# An antibody Fv at the surface of a VOC family protein

The starting design was an antibody Fv set against a VOC family protein from Cyanophyceae. All structures and binding outcomes here are predictions, with no experimental measurements behind them.

Target: MNSLNPHHVARSVSNLEETIQWYQEKLGFTATLRRELPQFSTRQAFLELNGFRIEVFERENSARTYPSPVNVPDDLLAQGYKHIAFAVNDIDAIATELKQRNVEIALEPVADEELGFTVCFIKDNSGNLIELVQELNTL

Starting design: VH: EVQLLESGGGLVRPGGSLRLSCAASEFTFSLSTMVWVRQAPGKGLEWVSAIYSSPDRTYYADSVKSRFTISRDNSKNTLYLQMNSLRAEDTAVYYCARQKIYLSFYIDLWGRGTLVTVSS VL: QSVLTQPPSVSAAPGQKVAVSCSGSSSNSNSNLISWYQQLPGTAPKLLIYDSNIRASGIPDRFSGSKSGTSATLGITGLQTGDEADYYCGTYDNSKYSFVFGGGTRLTVL

Backbone model:
């Protein structure tokens, strides 16, 4: 399947504008599209950072049906889509900056020597996990 | 071989101070979560303190908060516990240990322990 | 506050089986992943079981773990006199960024 190219991941959220604002202010995303889909009682946006795209939907009468994960290990006990990840060059510096921006840290930076990287997890405005990963062998 | 070796235990009077050290080897100490666990004579295990790879991220059991300070020197692969205002109930064997926190939660490496006795 | 409750003691004859229970409260602050530790007399604790049911490296298969709700169980079959030890369950408390242990169970092999 070499003809497949990455395009986006999608989220359903309770408030589109709050989600756009959070991703712009905390992670530096840019909103590249906003549209109304009244035939589906839905508002939509795309957020982009360095070629990675997040499609965001706000749909009338939607609800969060699963609690926000309290930690990574317990979240893995529930099957389904888990988290998105971003590679970073200095995970301690980025974690410090995100704390200063009042981003919730779900897992402080920790190395996994066997897997060869350091990870940190944060939560977005909807309580979804986002991974930051620094590969140990890139330096 | 020995991956965690505690030292600095001994006899101290109430109100005194003592600093424990733990020498680490054969793993990447600077990127590990390290803990102190103690065990009073004839009693169970009690978690005392933790320090994360971000060394300003320290946590303490209520029983020792403000009296004990955990720290680390990554250049020497050494974990420390500064214990001030010691009380008789702090008498215990103190274990240095490594905690896993990414894909699971458990303590997989334990030192042999060092005995702290607080008595007049 | 996380509390893990274990019976203070259990006993069984050599060759028999025993179960050690560990009961916690239902709480978002506590991990659902339980670990078990063996402490032989005069020694440091040693990891036996992690993730509620996975044996650590080198642990014989007569040690097993399970979990149902907030209750976890360590099972030991084919008891040997060398199994006489204190056994502790433990879990992570997310609200305090700390590990918590049960009170310990003394196994006597009679």
């Amino acid at each position: 399947m070499n003809s497949l190219n990455p395009h986006h991941v999608a989220r359903s959220v309770s408030n589109l504008e709050e989600t756009i604002q959070w991703y712009q202010e905390k992670l530096g995303f840019t909103a590249t599209l906003r549209r109304e889909l009244p035939q589906f009682s839905t508002r939509q946006a795309f957020l982009e950072l360095n070629g990675f795209r997040i499609e965001v939907f706000e749909r009338e009468n939607s609800a969060r049906t699963y609690p926000s994960p309290v930690n990574v290990p317990d979240d893995l006990l529930a099957q389904g889509y888990k988290h998105i990840a971003f590679a970073v060059n200095d995970i301690d510096a980025i974690a410090t900056e995100l704390k200063q921006r009042n981003v919730e840290i779900a897992l402080e930076p920790v190395a996994d020597e066997e897997l060869g990287f350091t990870v940190c997890f944060i939560k977005d405005n909807s309580g979804n996990l986002i991974e930051l990963v620094q590969e140990l062998n890139t330096l | 071989e020995v991956q965690l070796l505690e030292s600095g235990g001994g006899l101290v009077r109430p109100g005194g101070s003592l600093r424990l050290s733990c020498a680490a080897s054969e793993f990447t100490f600077s990127l590990s979560t390290m803990v102190w666990v103690r065990q009073a004579p004839g009693k169970g295990l009690e978690w005392v303190s933790a320090i994360y790879s971000s060394p300003d991220r320290t946590y303490y059991a209520d029983s020792v908060k403000s009296r004990f300070t955990i720290s680390r020197d990554n250049s020497k692969n050494t974990l420390y516990l500064q214990m001030n205002s010691l009380r008789a109930e702090d008498t215990a064997v103190y274990y240095c240990a490594r905690q896993k926190i990414y894909l699971s939660f458990y303590i997989d490496l334990w030192g042999r322990g060092t005995l702290v006795t607080v008595s007049s | 506050q996380s509390v893990l409750t274990q019976p203070p003691s259990v006993s069984a004859a050599p060759g028999q089986k025993v179960a050690v229970s560990c009961s916690g409260s239902s709480s978002n602050s506590n991990s659902n992943l339980i670990s078990w530790y063996q402490q032989l007399p005069g020694t440091a604790p040693k990891l036996l079981i992690y993730d509620s049911n996975i044996r650590a490296s080198g642990i014989p298969d007569r040690f097993s773990g399970s979990k149902s709700g907030t209750s976890a169980t360590l099972g030991i079959t084919g008891l040997q006199t060398g199994d006489e030890a204190d056994y502790y369950c433990g879990t992570y408390d997310n609200s305090k960024y700390s590990f918590v242990f049960g009170g310990g169970t003394r196994l006597t092999v009679l």

Numbering is sequential along each chain. Binder residues are marked heavy or light, and unmarked residues belong to the target.

Heavy CDR-H1 and CDR-H2 lay along the stretch from E108 to E113. Heavy Y102 in CDR-H3 rested against hydrophobic L107, F117, V119 and F121, while the light chain met N71 and the helix bearing P73, D74 and L77. Each design was built on the best so far, called the reference, and compared with it.

## The hydrophobic patch and its borders

The heavy Y102F, light L33G variant was predicted to bind far less tightly than the reference. It could not be placed reliably on the target. Phenylalanine removed only a hydroxyl, whereas glycine removed the side chain that had covered P73 and L77, but their effects could not be separated.

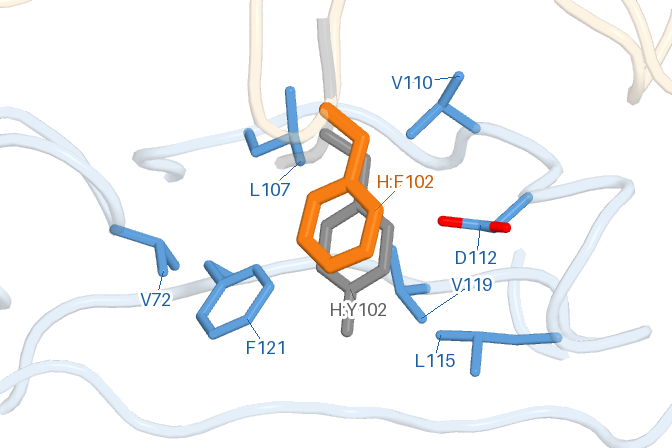
Heavy Y102F near L107, V119 and F121, with the old side chain gray, the new one orange and target residues blue. The close-ups each come from a single predicted structure, whose polar contacts are dashed; a bond that most other predictions lack is treated as absent in the text.

Heavy F27N with light N32V left predicted affinity about as it was. Heavy F27 had only grazed E113, and light V32 kept the hydrogen bond to D74, which used the binder's backbone. Heavy T28 and L31 lost backbone bonds without evident cost. The reference stayed.

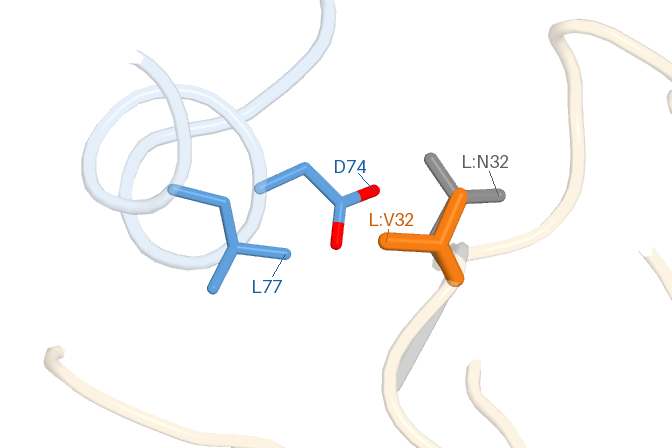
Light N32V beside D74 and L77.

Heavy L31M and R57L together raised predicted binding, and this design became the reference. Heavy L31 had touched A111 and bonded to its backbone; the longer methionine lost that bond but also reached D112, E113 and L136. Heavy L57 still lay against E108, giving up arginine's salt bridge but removing a positive charge near K99. Either change may have outweighed these losses and others at heavy T28, S53 and I101.

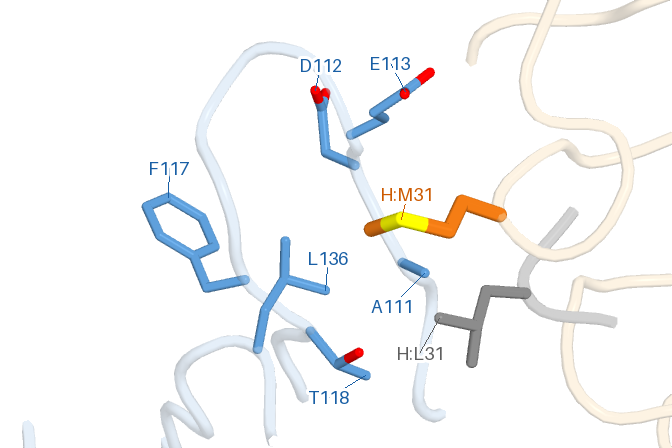
Heavy L31M among A111, D112, E113 and L136.

Heavy Y102G with light N94G left the modelled hold far looser, with no dependable placement. The glycines removed both the ring that now lay against L115, F117, V119 and F121 and the amide bonded to N71, probably weakening separate anchors at once.

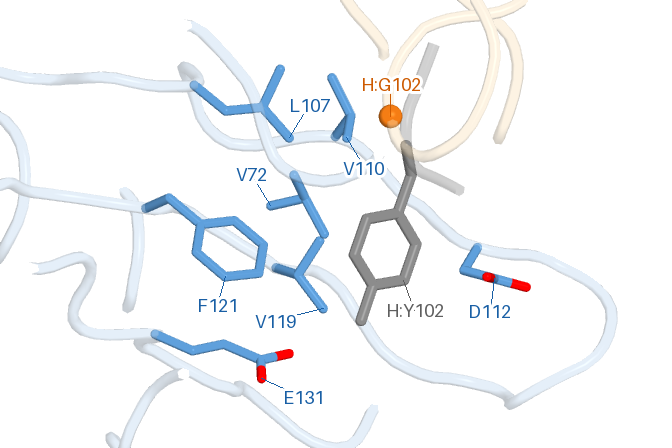
Heavy Y102G near V110, V119 and F121.

## CDR-H2 and the loop around E108

Carrying heavy L57W and Y59V, the binder was predicted to be much weaker. Tryptophan reached beyond E108 to K99 and P109, valine lost tyrosine's faint touch on E108, and heavy M31 left D112. The contacts did not clearly explain so large a drop.

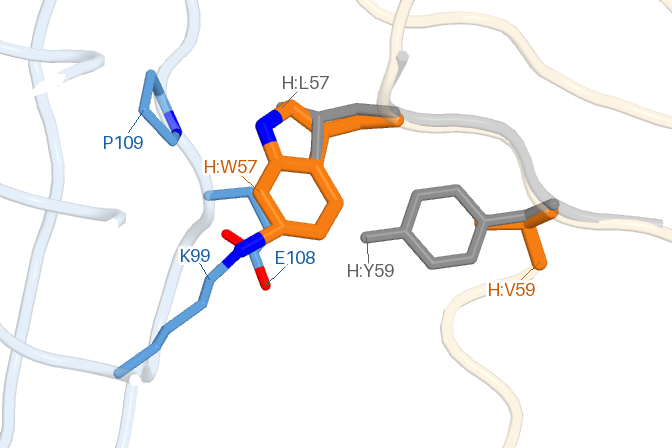
Heavy L57W and Y59V beside K99, E108 and P109.

The heavy T33I, S54T variant was expected to bind less tightly. Both original residues had scarcely met the target; isoleucine now pressed against V110 and threonine hydrogen-bonded to E108. However, heavy M31 slipped off D112 and E113, so the gains may have come at CDR-H1's expense.

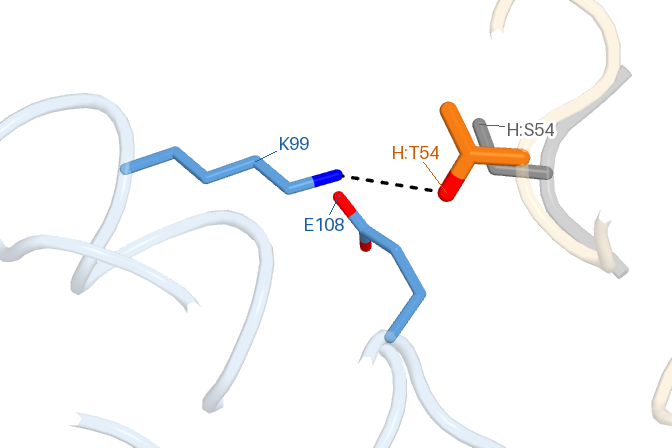
Heavy S54T near K99 and E108, with the old binder laid onto the new pose.

Heavy Y52W with Y59W made little difference to predicted affinity, so neither was kept. Heavy W52 spread from E108 across L107, P109 and V110, and heavy W59 met E108 more fully, while heavy M31 lost D112. Covering more of this loop brought no net benefit.

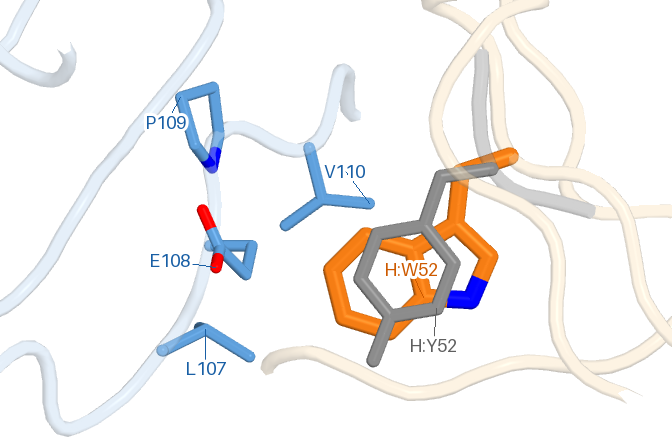
Heavy Y52W against L107, E108, P109 and V110.

## CDR-H3 and the surface around V119

Heavy Y52S and Y102M sharply lowered predicted binding, and no trustworthy complex emerged. Small serine replaced the ring against E108, and flexible methionine replaced the ring on the hydrophobic patch. Either could have been responsible.

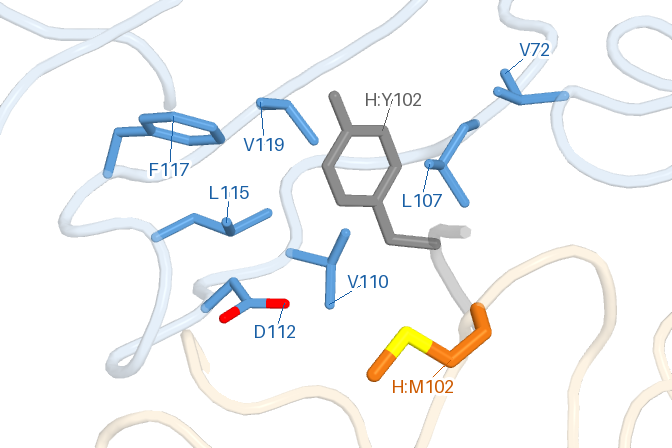
Heavy Y102M near L115, F117 and V119, with the variant laid onto the earlier design's pose.

Heavy Y102F with L103V loosened the modelled hold. Phenylalanine kept L115, V119 and F121, traded F117 for V72 and D112, and so still occupied the patch. Valine lost leucine's slight touch on L115. These modest shifts offered no clear cause.

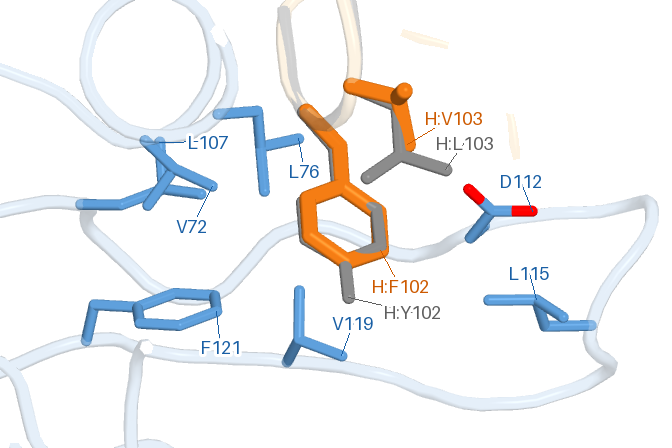
Heavy Y102F and L103V near V72, L76, L115 and V119.

With heavy S54K and Y102K, the binder was predicted to be far weaker and had no reliable position. Heavy S54 had merely brushed D92, but heavy Y102 had covered hydrophobic side chains, where burying lysine's charge would probably be costly.

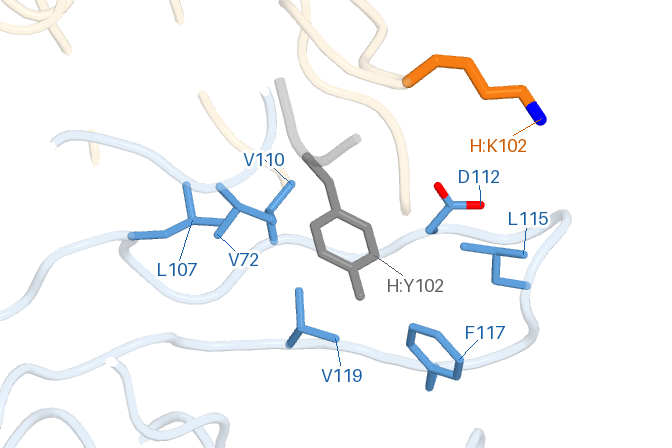
Heavy Y102K near L115, F117 and V119, with the variant laid onto the earlier design's pose.

The heavy Y102I, light N94S variant was expected to bind more tightly and became the reference. Isoleucine kept L115 and V119 and exchanged F117 and F121 for V110 and D112. Serine lost contact with V70 but preserved the hydrogen bond to N71. Heavy T28 and M31 gained backbone bonds to E113, suggesting that the compact, branched isoleucine may have let CDR-H1 settle closer.

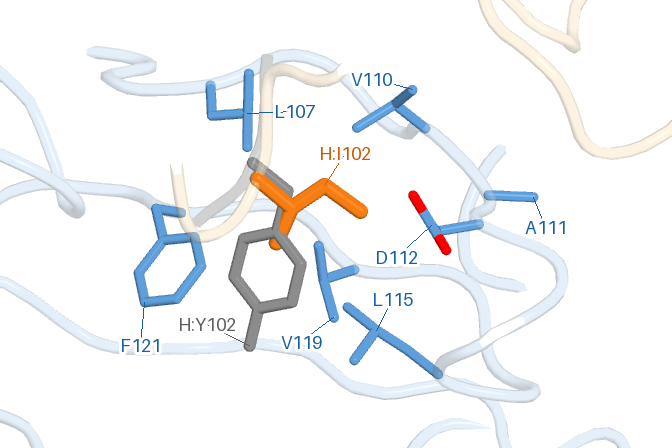
Heavy Y102I among V110, D112, L115 and V119.

Heavy L103I with light S94G weakened predicted affinity. The heavy side chain switched from L115 to L76, while glycine gave up the hydrogen bond to N71. Both designs with light G94 had fallen behind, consistent with a useful polar contact there, though neither tested it alone.

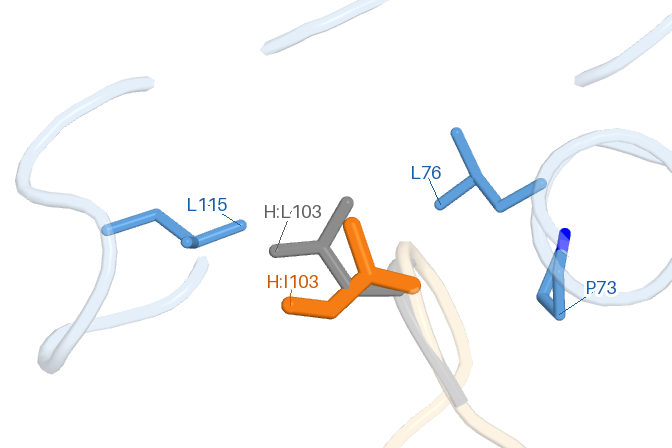
Heavy L103I near P73, L76 and L115.

## The acidic rim and the helix at D74

Heavy T28K and Y52L raised predicted binding, making this the new reference. Lysine lost threonine's side-chain hydrogen bond to E113 but kept the backbone bond and close contact, and its charge plausibly suited this acidic stretch. Leucine largely withdrew from tyrosine's place against E108 and V110. Light Y97, perhaps given room, now lay against L107 and E108 and bonded to the E108 backbone. Heavy M31 lost its backbone bond to E113.

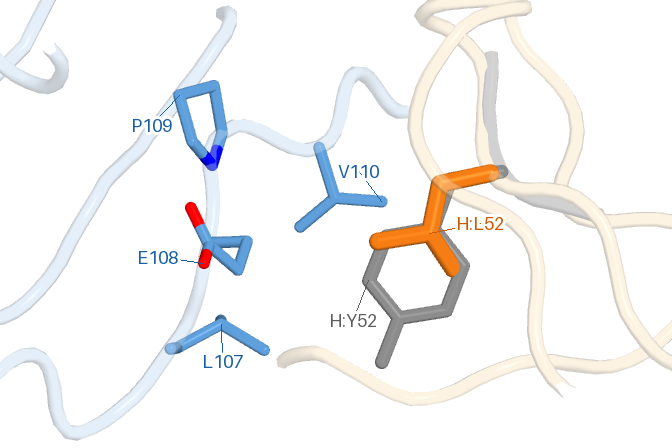
Heavy Y52L beside L107, E108, P109 and V110.

Heavy I102L with light N32D left the modelled hold much looser. Leucine kept V119 and touched D112 but lost V110 and L115, and the reference's salt bridges from heavy K100 to D112 and E114 disappeared, as did heavy K28's backbone bond. Light D32 no longer bonded to D74, possibly through repulsion between the acids.

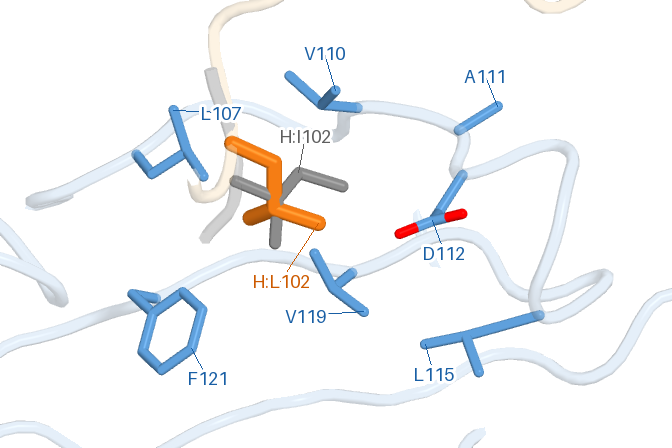
Heavy I102L near V110, D112, L115 and V119.

Carrying heavy F105Q and light N28F, the binder was predicted to be weaker. The heavy ring had covered N71 and P73, whereas polar glutamine retained only P73. Light F28 found no lasting partner where asparagine had skimmed V70, and light S31 lost its hydrogen bond to D74.

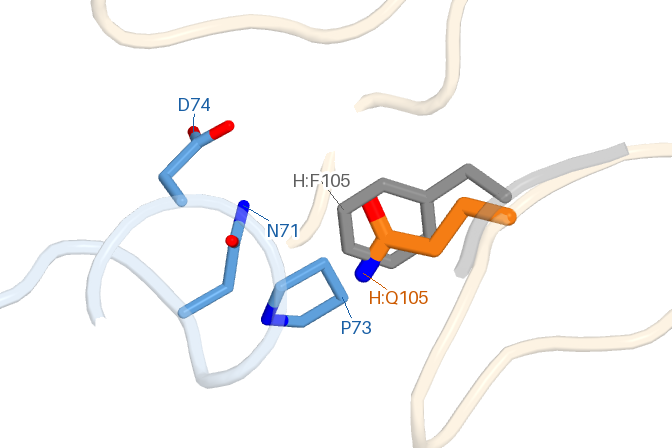
Heavy F105Q beside N71, P73 and D74.

The heavy I102L, light S31R variant was expected to bind far less tightly. Despite its opposite charge, arginine hardly met D74, to which serine had hydrogen-bonded. Leucine again lost V110 and L115, and the heavy K100 salt bridges again vanished. That repetition suggested that side-chain branching mattered at heavy 102.

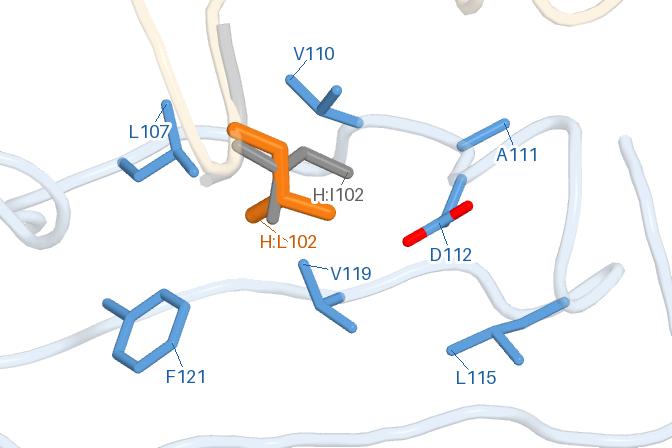
Heavy I102L among V110, L115 and V119.

## What the target asks of a binder

The best design combined heavy T28K, L31M, Y52L, R57L and Y102I with light N94S. It was predicted to bind far better than the start, with a confidently modelled interface.

Final design: VH: EVQLLESGGGLVRPGGSLRLSCAASEFKFSMSTMVWVRQAPGKGLEWVSAILSSPDLTYYADSVKSRFTISRDNSKNTLYLQMNSLRAEDTAVYYCARQKIILSFYIDLWGRGTLVTVSS VL: QSVLTQPPSVSAAPGQKVAVSCSGSSSNSNSNLISWYQQLPGTAPKLLIYDSNIRASGIPDRFSGSKSGTSATLGITGLQTGDEADYYCGTYDSSKYSFVFGGGTRLTVL

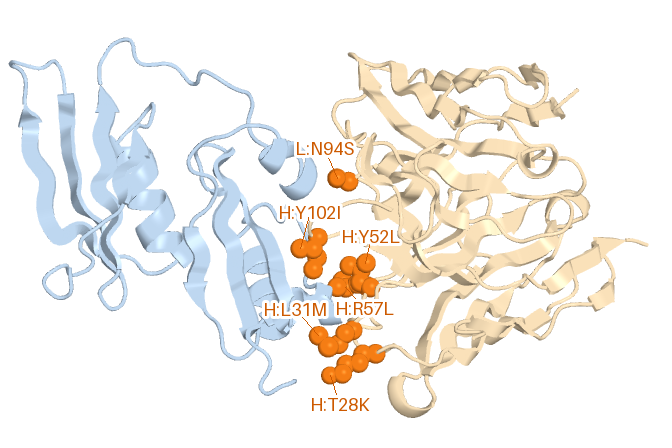
The final complex, with the target pale blue, the binder pale orange and side chains that differ from the start as orange spheres.

Because changes came in pairs, preferences for single residues remained inferences. The predictions favored a hydrophobic center, with isoleucine at heavy 102 against V110, L115 and V119, flanked by heavy I101 and L103. Along the acidic rim they favored heavy K28 at E113, heavy K100 bridging D112 and E114, and heavy M31 reaching from A111 to L136. Near E108 they favored leucines at heavy 52 and 57, with light Y97 against the loop.

Around N71 and the neighboring helix, the favored arrangement placed hydrophobic heavy F105 and light L33 over P73, with small hydrogen-bonding serines at light 31 and 94. The predictions argued against leucine, lysine, methionine or glycine at heavy 102, glycine at light 33 or 94, an acid at light 32, and extra bulk in CDR-H2 added merely to touch more of the target.